# Nanobody recognition of a bacterial nucleotidyltransferase domain-containing protein

The surface covered by the nanobody in this study comprised a largely hydrophobic helix face, a short strand, and neighboring loops bearing aromatic, polar and charged side chains. It belonged to a bacterial nucleotidyltransferase domain-containing protein.

Target sequence: MPTALEMKPEEWRKFKPGRKVATRAAQSKYLKKRRAKGLELAKKASLLLRQRYGAKRVVLFGSLARTKTFSSWSDIDLAAWGIAPDKFFSAVAAVTGLSPDFRIDLVEPDTCREAMKDSIQKHGIEI

Starting nanobody sequence: QVQLQESGGGLVQAGGSLRLSCAASGNTFRLHLMGWYRQAPGKEREFVAAIFLSGRAAYADSVKGRFTISRDNAKNTVYLQMNSLKPEDTAVYYCASNSLYYWGQGTQVTVSS

Predicted structure:
Amino acid sequence: MPTALEMKPEEWRKFKPGRKVATRAAQSKYLKKRRAKGLELAKKASLLLRQRYGAKRVVLFGSLARTKTFSSWSDIDLAAWGIAPDKFFSAVAAVTGLSPDFRIDLVEPDTCREAMKDSIQKHGIEI
Amino acid sequence: QVQLQESGGGLVQAGGSLRLSCAASGNTFRLHLMGWYRQAPGKEREFVAAIFLSGRAAYADSVKGRFTISRDNAKNTVYLQMNSLKPEDTAVYYCASNSLYYWGQGTQVTVSS
């Protein structure tokens, strides 16, 4: 799923001012369905990482792990431990290819920024 | 949004060396892992080397000992030093980021016997 900066102009036409109440209700239903699909995809990615890439622990973090911050533009953020360094970029390629509908961002927790390590620890969900 | 620009490709005789560069620009905040892939005619794109923000690197077996990846985090630039080149290294070399949603245009490396 593209970020807000990558959204094409024709995608903006789905949001009409005169429908704010109906748009809000439709947006809420859409977001619940999208979040469920994102969680299913995250579990599929976790299984792939464990079975094909040697991951011993996979954590979902970011906005998908925290329901109040999830939006239609949210990425799936995964942290994985145990993947050999020479296999990590291949693992990234594999999970990136699982769906055109979500961007999947795979992070090695030992080498990421400190703020991201903190988010993984505080808000991550083991999957 | 990130733009990746490769440079440094060319024609070289077997046993020679080349140094590829990849400059990243735009929103580079999430560039924890950068790397190189290559694609020879009629073959699938294959992993060559990757380097993490920390400087930790990984290599494909076919290039270990001959290629060295490095990065300059202040310049958001990644380098691939390719030594002891073989005709089998002939390919288009692509720079990639950890998201793999951004690729460079590729730079041709041709190694003649």
């Amino acid at each position: 799923m593209p970020t807000a900066l990558e959204m094409k102009p024709e995608e903006w036409r789905k949001f009409k001012p005169g429908r704010k109440v109906a748009t809000r209700a439709a947006q809420s239903k859409y977001l619940k369905k999208r979040r469920a699909k994102g969680l299913e995809l995250a579990k599929k990615a976790s299984l792939l990482l464990r079975q094909r890439y040697g991951a011993k622990r996979v954590v979902l973090f970011g906005s998908l792990a925290r329901t109040k911050t999830f939006s239609s533009w949210s990425d799936i953020d995964l942290a994985a431990w145990g993947i050999a360094p020479d296999k990590f970029f291949s693992a990234v390629a594999a999970v990136t290819g699982l769906s055109p509908d979500f961007r999947i961002d795979l992070v090695e927790p030992d080498t990421c920024r400190e703020a991201m390590k903190d988010s993984i620890q505080k808000h991550g969900i083991e999957i | 949004q990130v733009q990746l620009q490769e440079s440094g490709g060319g024609l070289v005789q077997a046993g020679g060396s080349l140094r590829l560069s990849c400059a990243a620009s735009g929103n580079t905040f999430r560039l924890h892992l950068m790397g190189w892939y290559r694609q020879a005619p009629g073959k699938e794109r294959e992993f060559v080397a990757a380097i993490f923000l920390s400087g930790r690197a990984a290599y494909a077996d076919s290039v270990k000992g001959r290629f060295t990846i490095s990065r300059d985090n202040a310049k958001n630039t990644v380098y691939l030093q390719m030594n002891s080149l073989k005709p089998e290294d002939t390919a288009v070399y692509y720079c990639a980021s950890n998201s793999l949603y951004y690729w460079g245009q590729g730079t041709q490396v041709t190694v003649s016997s």

All structures and binding changes described here were predicted by computation, not observed in experiments. Residues are numbered sequentially along each chain, without an antibody numbering scheme. Every mutation was made in the nanobody, and each mutant was built from, and compared with, the best design so far.

## 1. R30Q+F52H+R56N

This mutant replaced Arg30 in the first binding loop, CDR1, and Phe52 and Arg56 in CDR2. Their contacts were unknown, since the starting design could not be placed reliably on the target. The combination scored below the start. Its own placement was also uncertain, leaving no structural explanation.

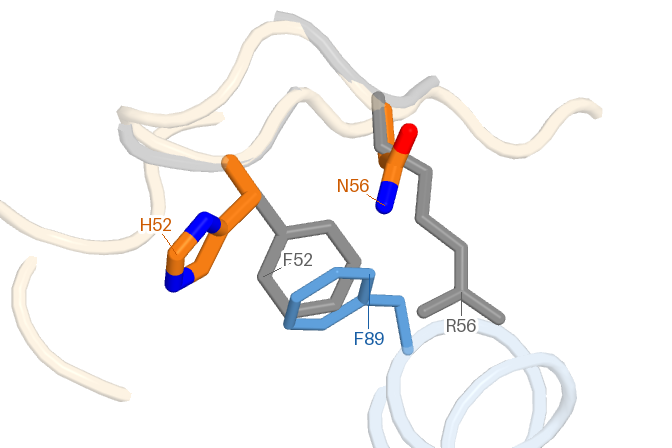
F52H and R56N with target Phe89, the old binder overlaid on the new pose; in close-ups, old side chains are gray, new ones orange and target residues blue. Each close-up shows one of several predicted models, with close polar atoms joined by dashes; a bond that most other predictions lack is treated as absent in the text.

## 2. R30E+L100T

Here the charge of Arg30 was reversed and Leu100 in CDR3 became a smaller, polar threonine. Neither had defined partners. The calculation disfavored the pair, and again no dependable binding geometry emerged.

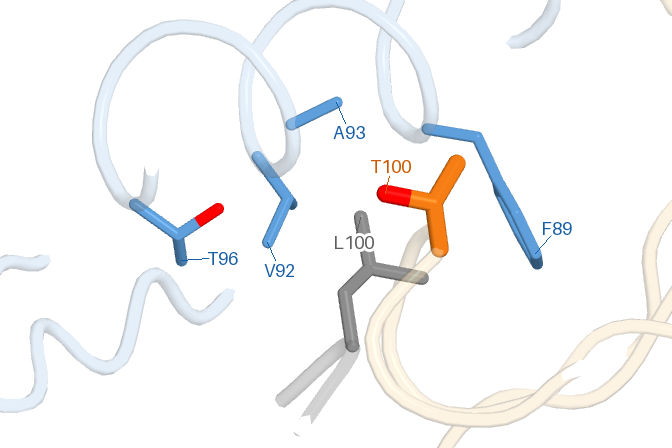
L100T with target Phe89, Val92, Ala93 and Thr96.

## 3. L33N

Leu33 in CDR1, also without known contacts, gave way to a polar amide of similar size. The mutant came out behind in the prediction. With the complex still unresolved, no cause could be assigned.

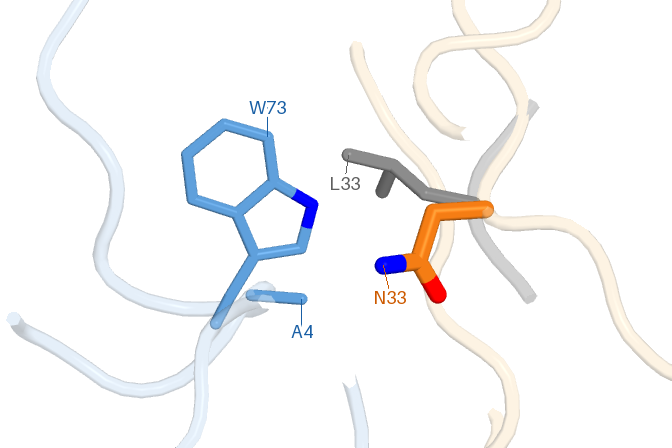
L33N with target Ala4 and Trp73, the old binder overlaid on the new pose.

## 4. F29S+R56I+Y102F

One residue changed in each CDR, none with established contacts. The combination was computed to be favorable and was carried forward. A credible pose appeared: the backbone of Ser29 hydrogen-bonded to target Arg113, Ile56 lay against target Pro85, and the nanobody's Phe102 met target Arg103. No single mutation could be credited.

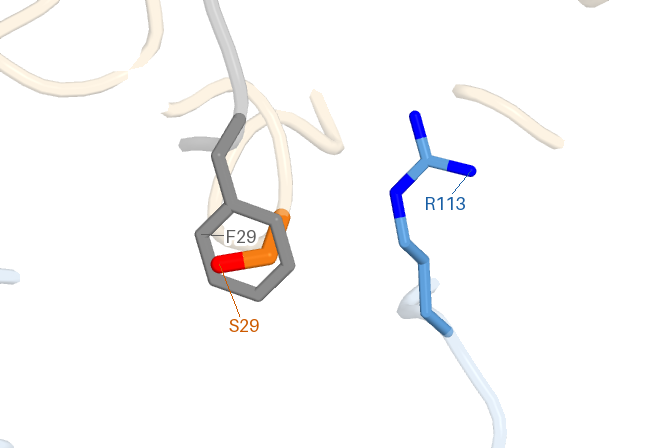
F29S with target Arg113.

## 5. H32N

His32 in CDR1 rested against target Phe88, Val107, Glu108 and Cys112. With asparagine there, the nanobody was less likely to bind, by the model. Asn32 formed hydrogen bonds to the target's Thr111 and Glu108 backbone and still touched Cys112, but left Phe88 and Val107. The polar gains probably did not repay the lost ring packing.

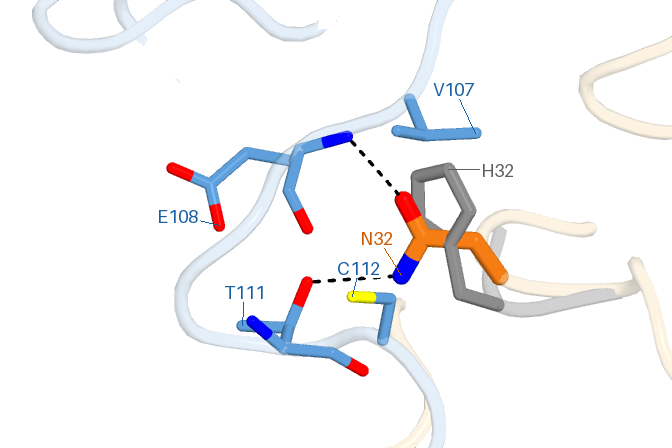
H32N with target Val107, Glu108, Thr111 and Cys112, the old binder overlaid on the new pose.

## 6. L53W

Leu53 in CDR2 lay against target Cys112 and Arg113. The tryptophan mutant scored above the best design so far and replaced it. Trp53 kept both partners, plausibly offering a broader face to the arginine. Neighboring Ser54 gained a backbone-to-backbone hydrogen bond with target Thr111, although His32 and Asn76 of the nanobody lost contacts.

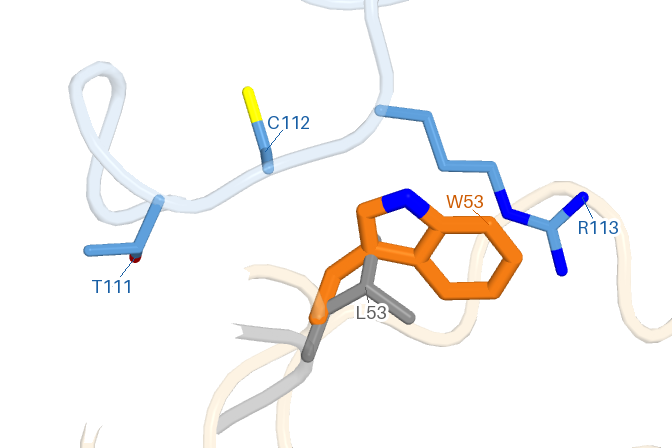
L53W with target Thr111, Cys112 and Arg113.

## 7. S29I

Ser29 in CDR1 hydrogen-bonded to target Arg113 through its backbone. Isoleucine was computed to be unfavorable. The bond survived, so the contacts did not explain the result; perhaps a hydrophobic side chain was costly where it found nothing to cover.

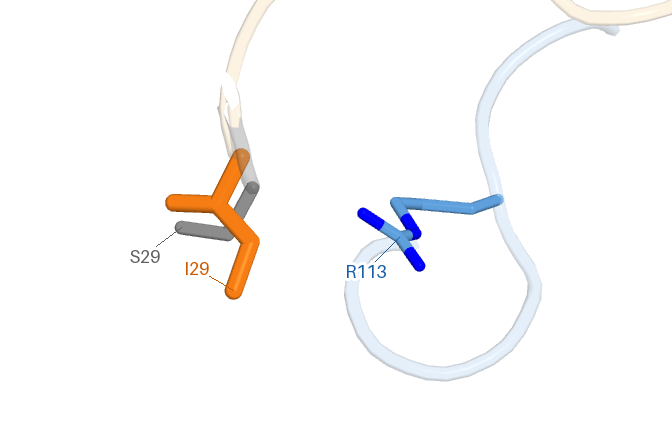
S29I with target Arg113.

## 8. R30Y+L33N

In CDR1, Arg30 formed salt bridges with target Asp77 and Asp105, while Leu33 touched target Phe88 and Phe89. The double mutant came out ahead in the prediction and was kept. The pose shifted: Tyr30 only grazed target Met116, and Asn33 retained Phe89. The nanobody's Phe52 and Ala58 also reached Phe89 as Tyr37 left it, and the Leu31 backbone bonded to target Arg113. The benefit may have come from this rearrangement. L33N had been disfavored alone, but in a different background.

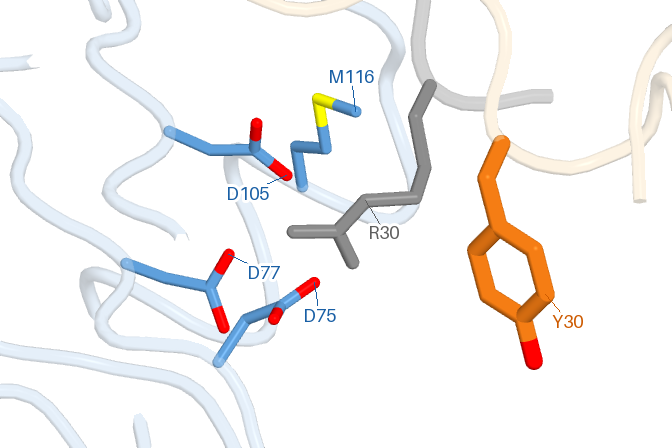
R30Y with target Asp75, Asp77, Asp105 and Met116.

## 9. S54F+Y101N

Ser54 in CDR2 touched target Thr111 and shared a backbone hydrogen bond with it. Tyr101 in CDR3 lay against target Thr96 and Arg103 and bonded to the Ile104 backbone. The mutant scored far below the best design so far. It could no longer be placed reliably, and either mutation might have been responsible.

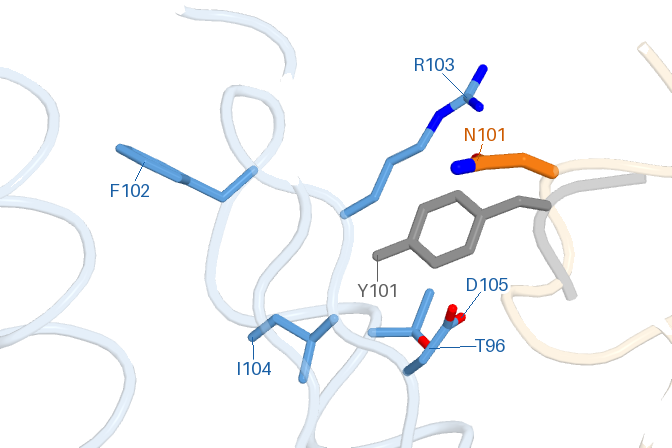
Y101N with target Thr96, Arg103 and Ile104, overlaid on the earlier design's pose.

## 10. A50E

Ala50 in CDR2 sat against target Phe89. The calculation strongly disfavored glutamate, which left no convincing pose. A longer, charged side chain probably could not be accommodated against that nonpolar ring.

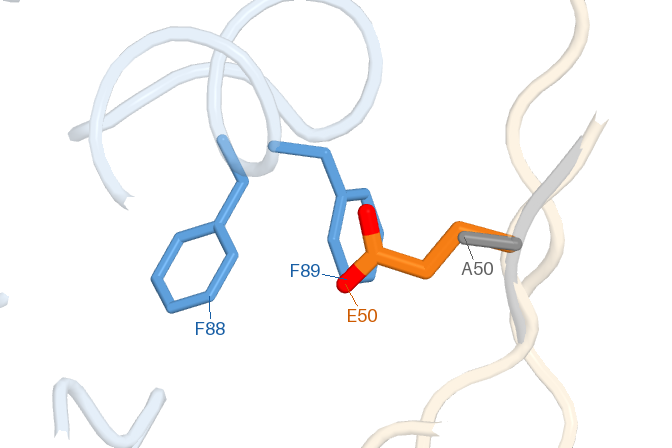
A50E with target Phe88 and Phe89, overlaid on the earlier design's pose.

## 11. S29D+S54N

Both serines used their backbones for hydrogen bonding, Ser29 to target Arg113 and Ser54 to target Thr111. The new pair was favored by the calculation and became the best design so far. Both bonds persisted, while nanobody His32 and Ser99 lost contacts with target Met116 and Thr96, respectively. No added contact explained the gain, though Asp29 may have complemented the nearby arginine's charge.

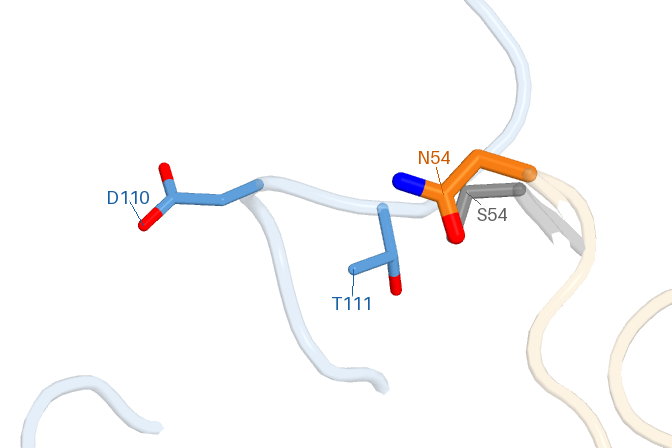
S54N with target Asp110 and Thr111.

## 12. Y101N

Tyr101 now touched target Trp73 as well as Thr96 and Arg103, and still bonded to the Ile104 backbone. Asparagine alone made the nanobody far less likely to bind, by the model. No reliable pose remained, suggesting that the tyrosine was an anchor and that its loss could have sufficed to explain mutant 9.

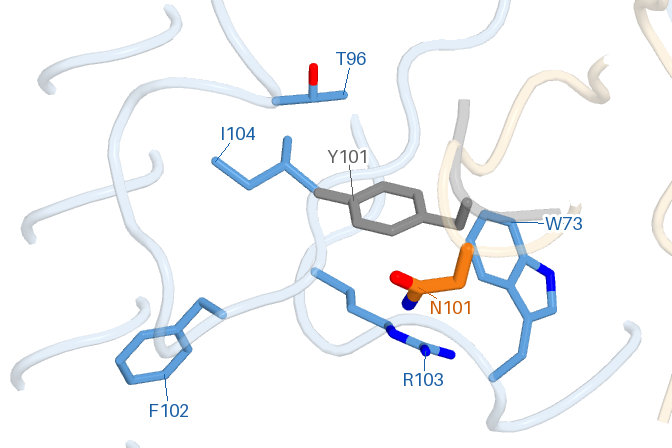
Y101N with target Trp73, Thr96, Arg103 and Ile104, overlaid on the earlier design's pose.

## 13. F52W

Phe52 in CDR2 nestled among target Phe88, Phe89, Glu108 and Thr111. Tryptophan was computed to be highly unfavorable. It kept only Phe88 and Thr111, and the nanobody's Ala58, Ser99 and Leu100 also lost contacts. The larger ring apparently overfilled the site and disturbed the fit elsewhere.

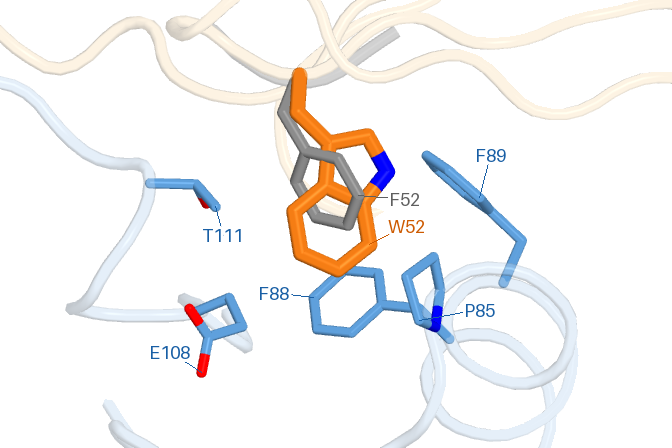
F52W with target Phe88, Phe89, Glu108 and Thr111.

## 14. Y30R

By this stage Tyr30 had settled against target Phe70, Ser71 and Trp73. Restoring arginine put the mutant behind in the prediction. Arg30 formed salt bridges with target Asp75, Asp77 and Asp105, but nanobody Asn98 and Tyr101 lost Trp73. Aromatic packing seemed to be worth more here than ion pairs, which must pay for displacing water.

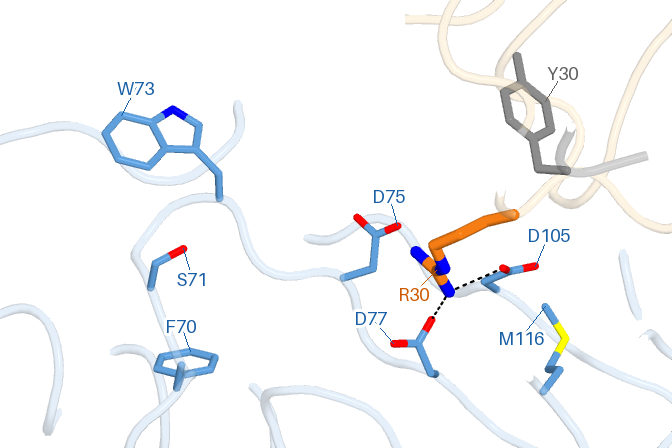
Y30R with target Phe70, Trp73, Asp75, Asp77 and Asp105.

## 15. T28S+Y101H

The backbone of Thr28 in CDR1 bonded to target Arg113, and Tyr101 spanned target Trp73, Thr96, Arg103 and Ile104. This mutant scored far below the best design so far. Ser28 still bonded to Arg113, but His101 retained only Arg103. The pose shifted, and despite new hydrogen bonds elsewhere, the Asp29 and Leu31 backbones released Arg113. Histidine may have been too short, though its effect was not isolated.

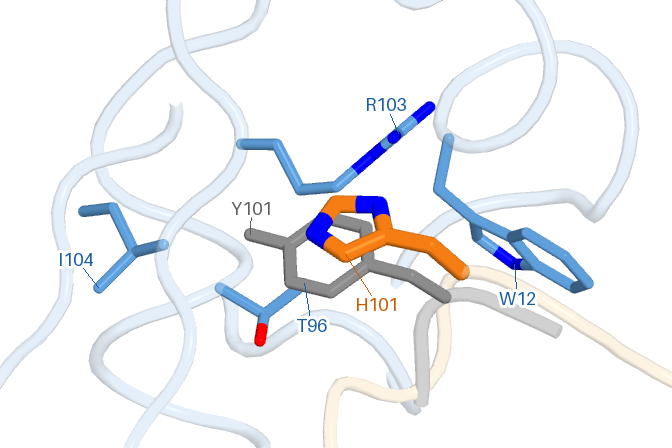
Y101H with target Thr96, Arg103 and Ile104, the old binder overlaid on the new pose.

## 16. L31W+Y101I

Leu31 in CDR1 offered its backbone to target Arg113, while Tyr101 bonded to the target's Ile104 backbone. The pair was strongly disfavored by the calculation. Trp31 merely brushed Arg113, and Ile101 touched target Ser74, Arg103 and Asp105 without a hydrogen bond. Either loss could have contributed.

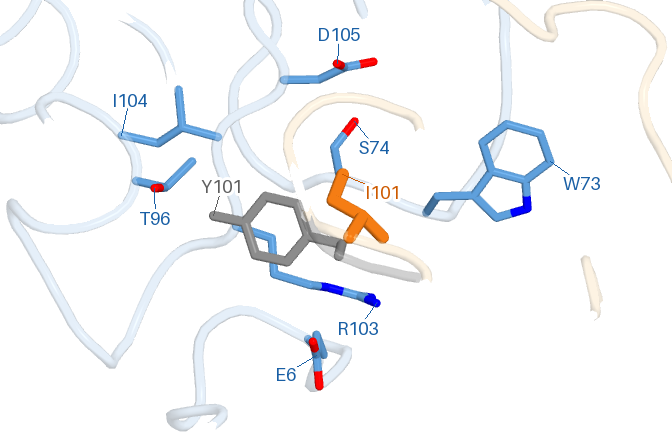
Y101I with target Trp73, Ser74, Arg103, Ile104 and Asp105.

## 17. Y30L+S99A+Y101L

These mutations removed the ring of Tyr30 from target Phe70, Ser71 and Trp73, and that of Tyr101 from Trp73, Thr96 and Arg103. They also removed the CDR3 Ser99 hydroxyl, which bonded to target Asp105 and the Leu106 backbone. The mutant came out far behind in the prediction. Leu30 kept only Trp73, Ala99 touched Asp105, and Leu101 touched Arg103 and Asp105. Nonpolar contact evidently did not replace the combined rings and hydrogen bonds.

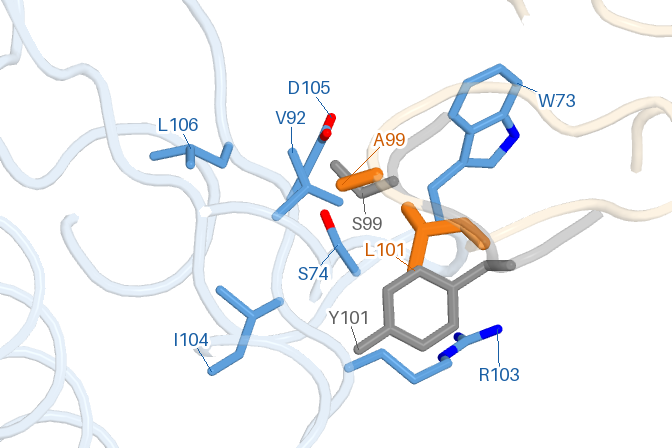
Y101L and S99A with target Trp73, Arg103, Ile104, Asp105 and Leu106.

## The resulting design

Mutant 11 was the best overall, differing from the start by F29D+R30Y+L33N+L53W+S54N+R56I+Y102F. It scored far above the starting design, with a confidently predicted interface.

Final sequence: QVQLQESGGGLVQAGGSLRLSCAASGNTDYLHNMGWYRQAPGKEREFVAAIFWNGIAAYADSVKGRFTISRDNAKNTVYLQMNSLKPEDTAVYYCASNSLYFWGQGTQVTVSS

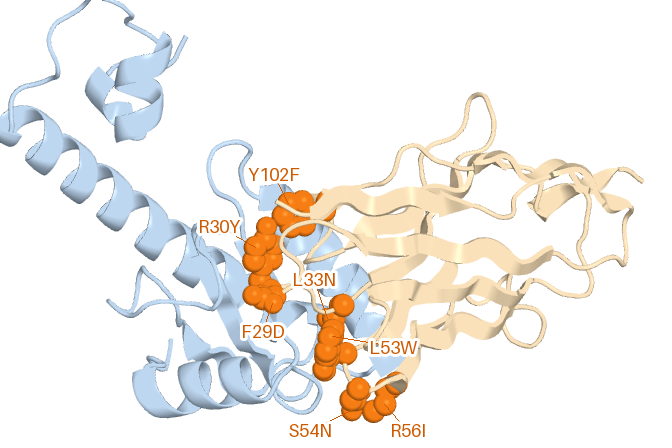
The final complex, with the target pale blue, the nanobody pale orange and side chains that differ from the start as orange spheres.

The predictions favored aromatic side chains sized to their sites: Tyr101 reaching the target's Ile104 backbone, Tyr30 beside target Phe70 and Trp73, Phe52 against target Phe88 and Phe89, and Trp53 over target Cys112 and Arg113. Histidine was preferred to asparagine at nanobody position 32, and alanine to glutamate at 50.

Hydrogen bonds completed the modelled interface. The backbones of nanobody residues 28, 29 and 31 engaged target Arg113, that of Asn54 engaged target Thr111, and Ser99 engaged target Asp105 and Leu106. Small polar residues appeared to suit positions 29 and 54, though much of that evidence came from combined mutations.

The calculations argued against replacing Tyr101, enlarging Phe52, placing a charge against target Phe89, or trading ring packing for extra polar contacts at nanobody positions 30 and 32.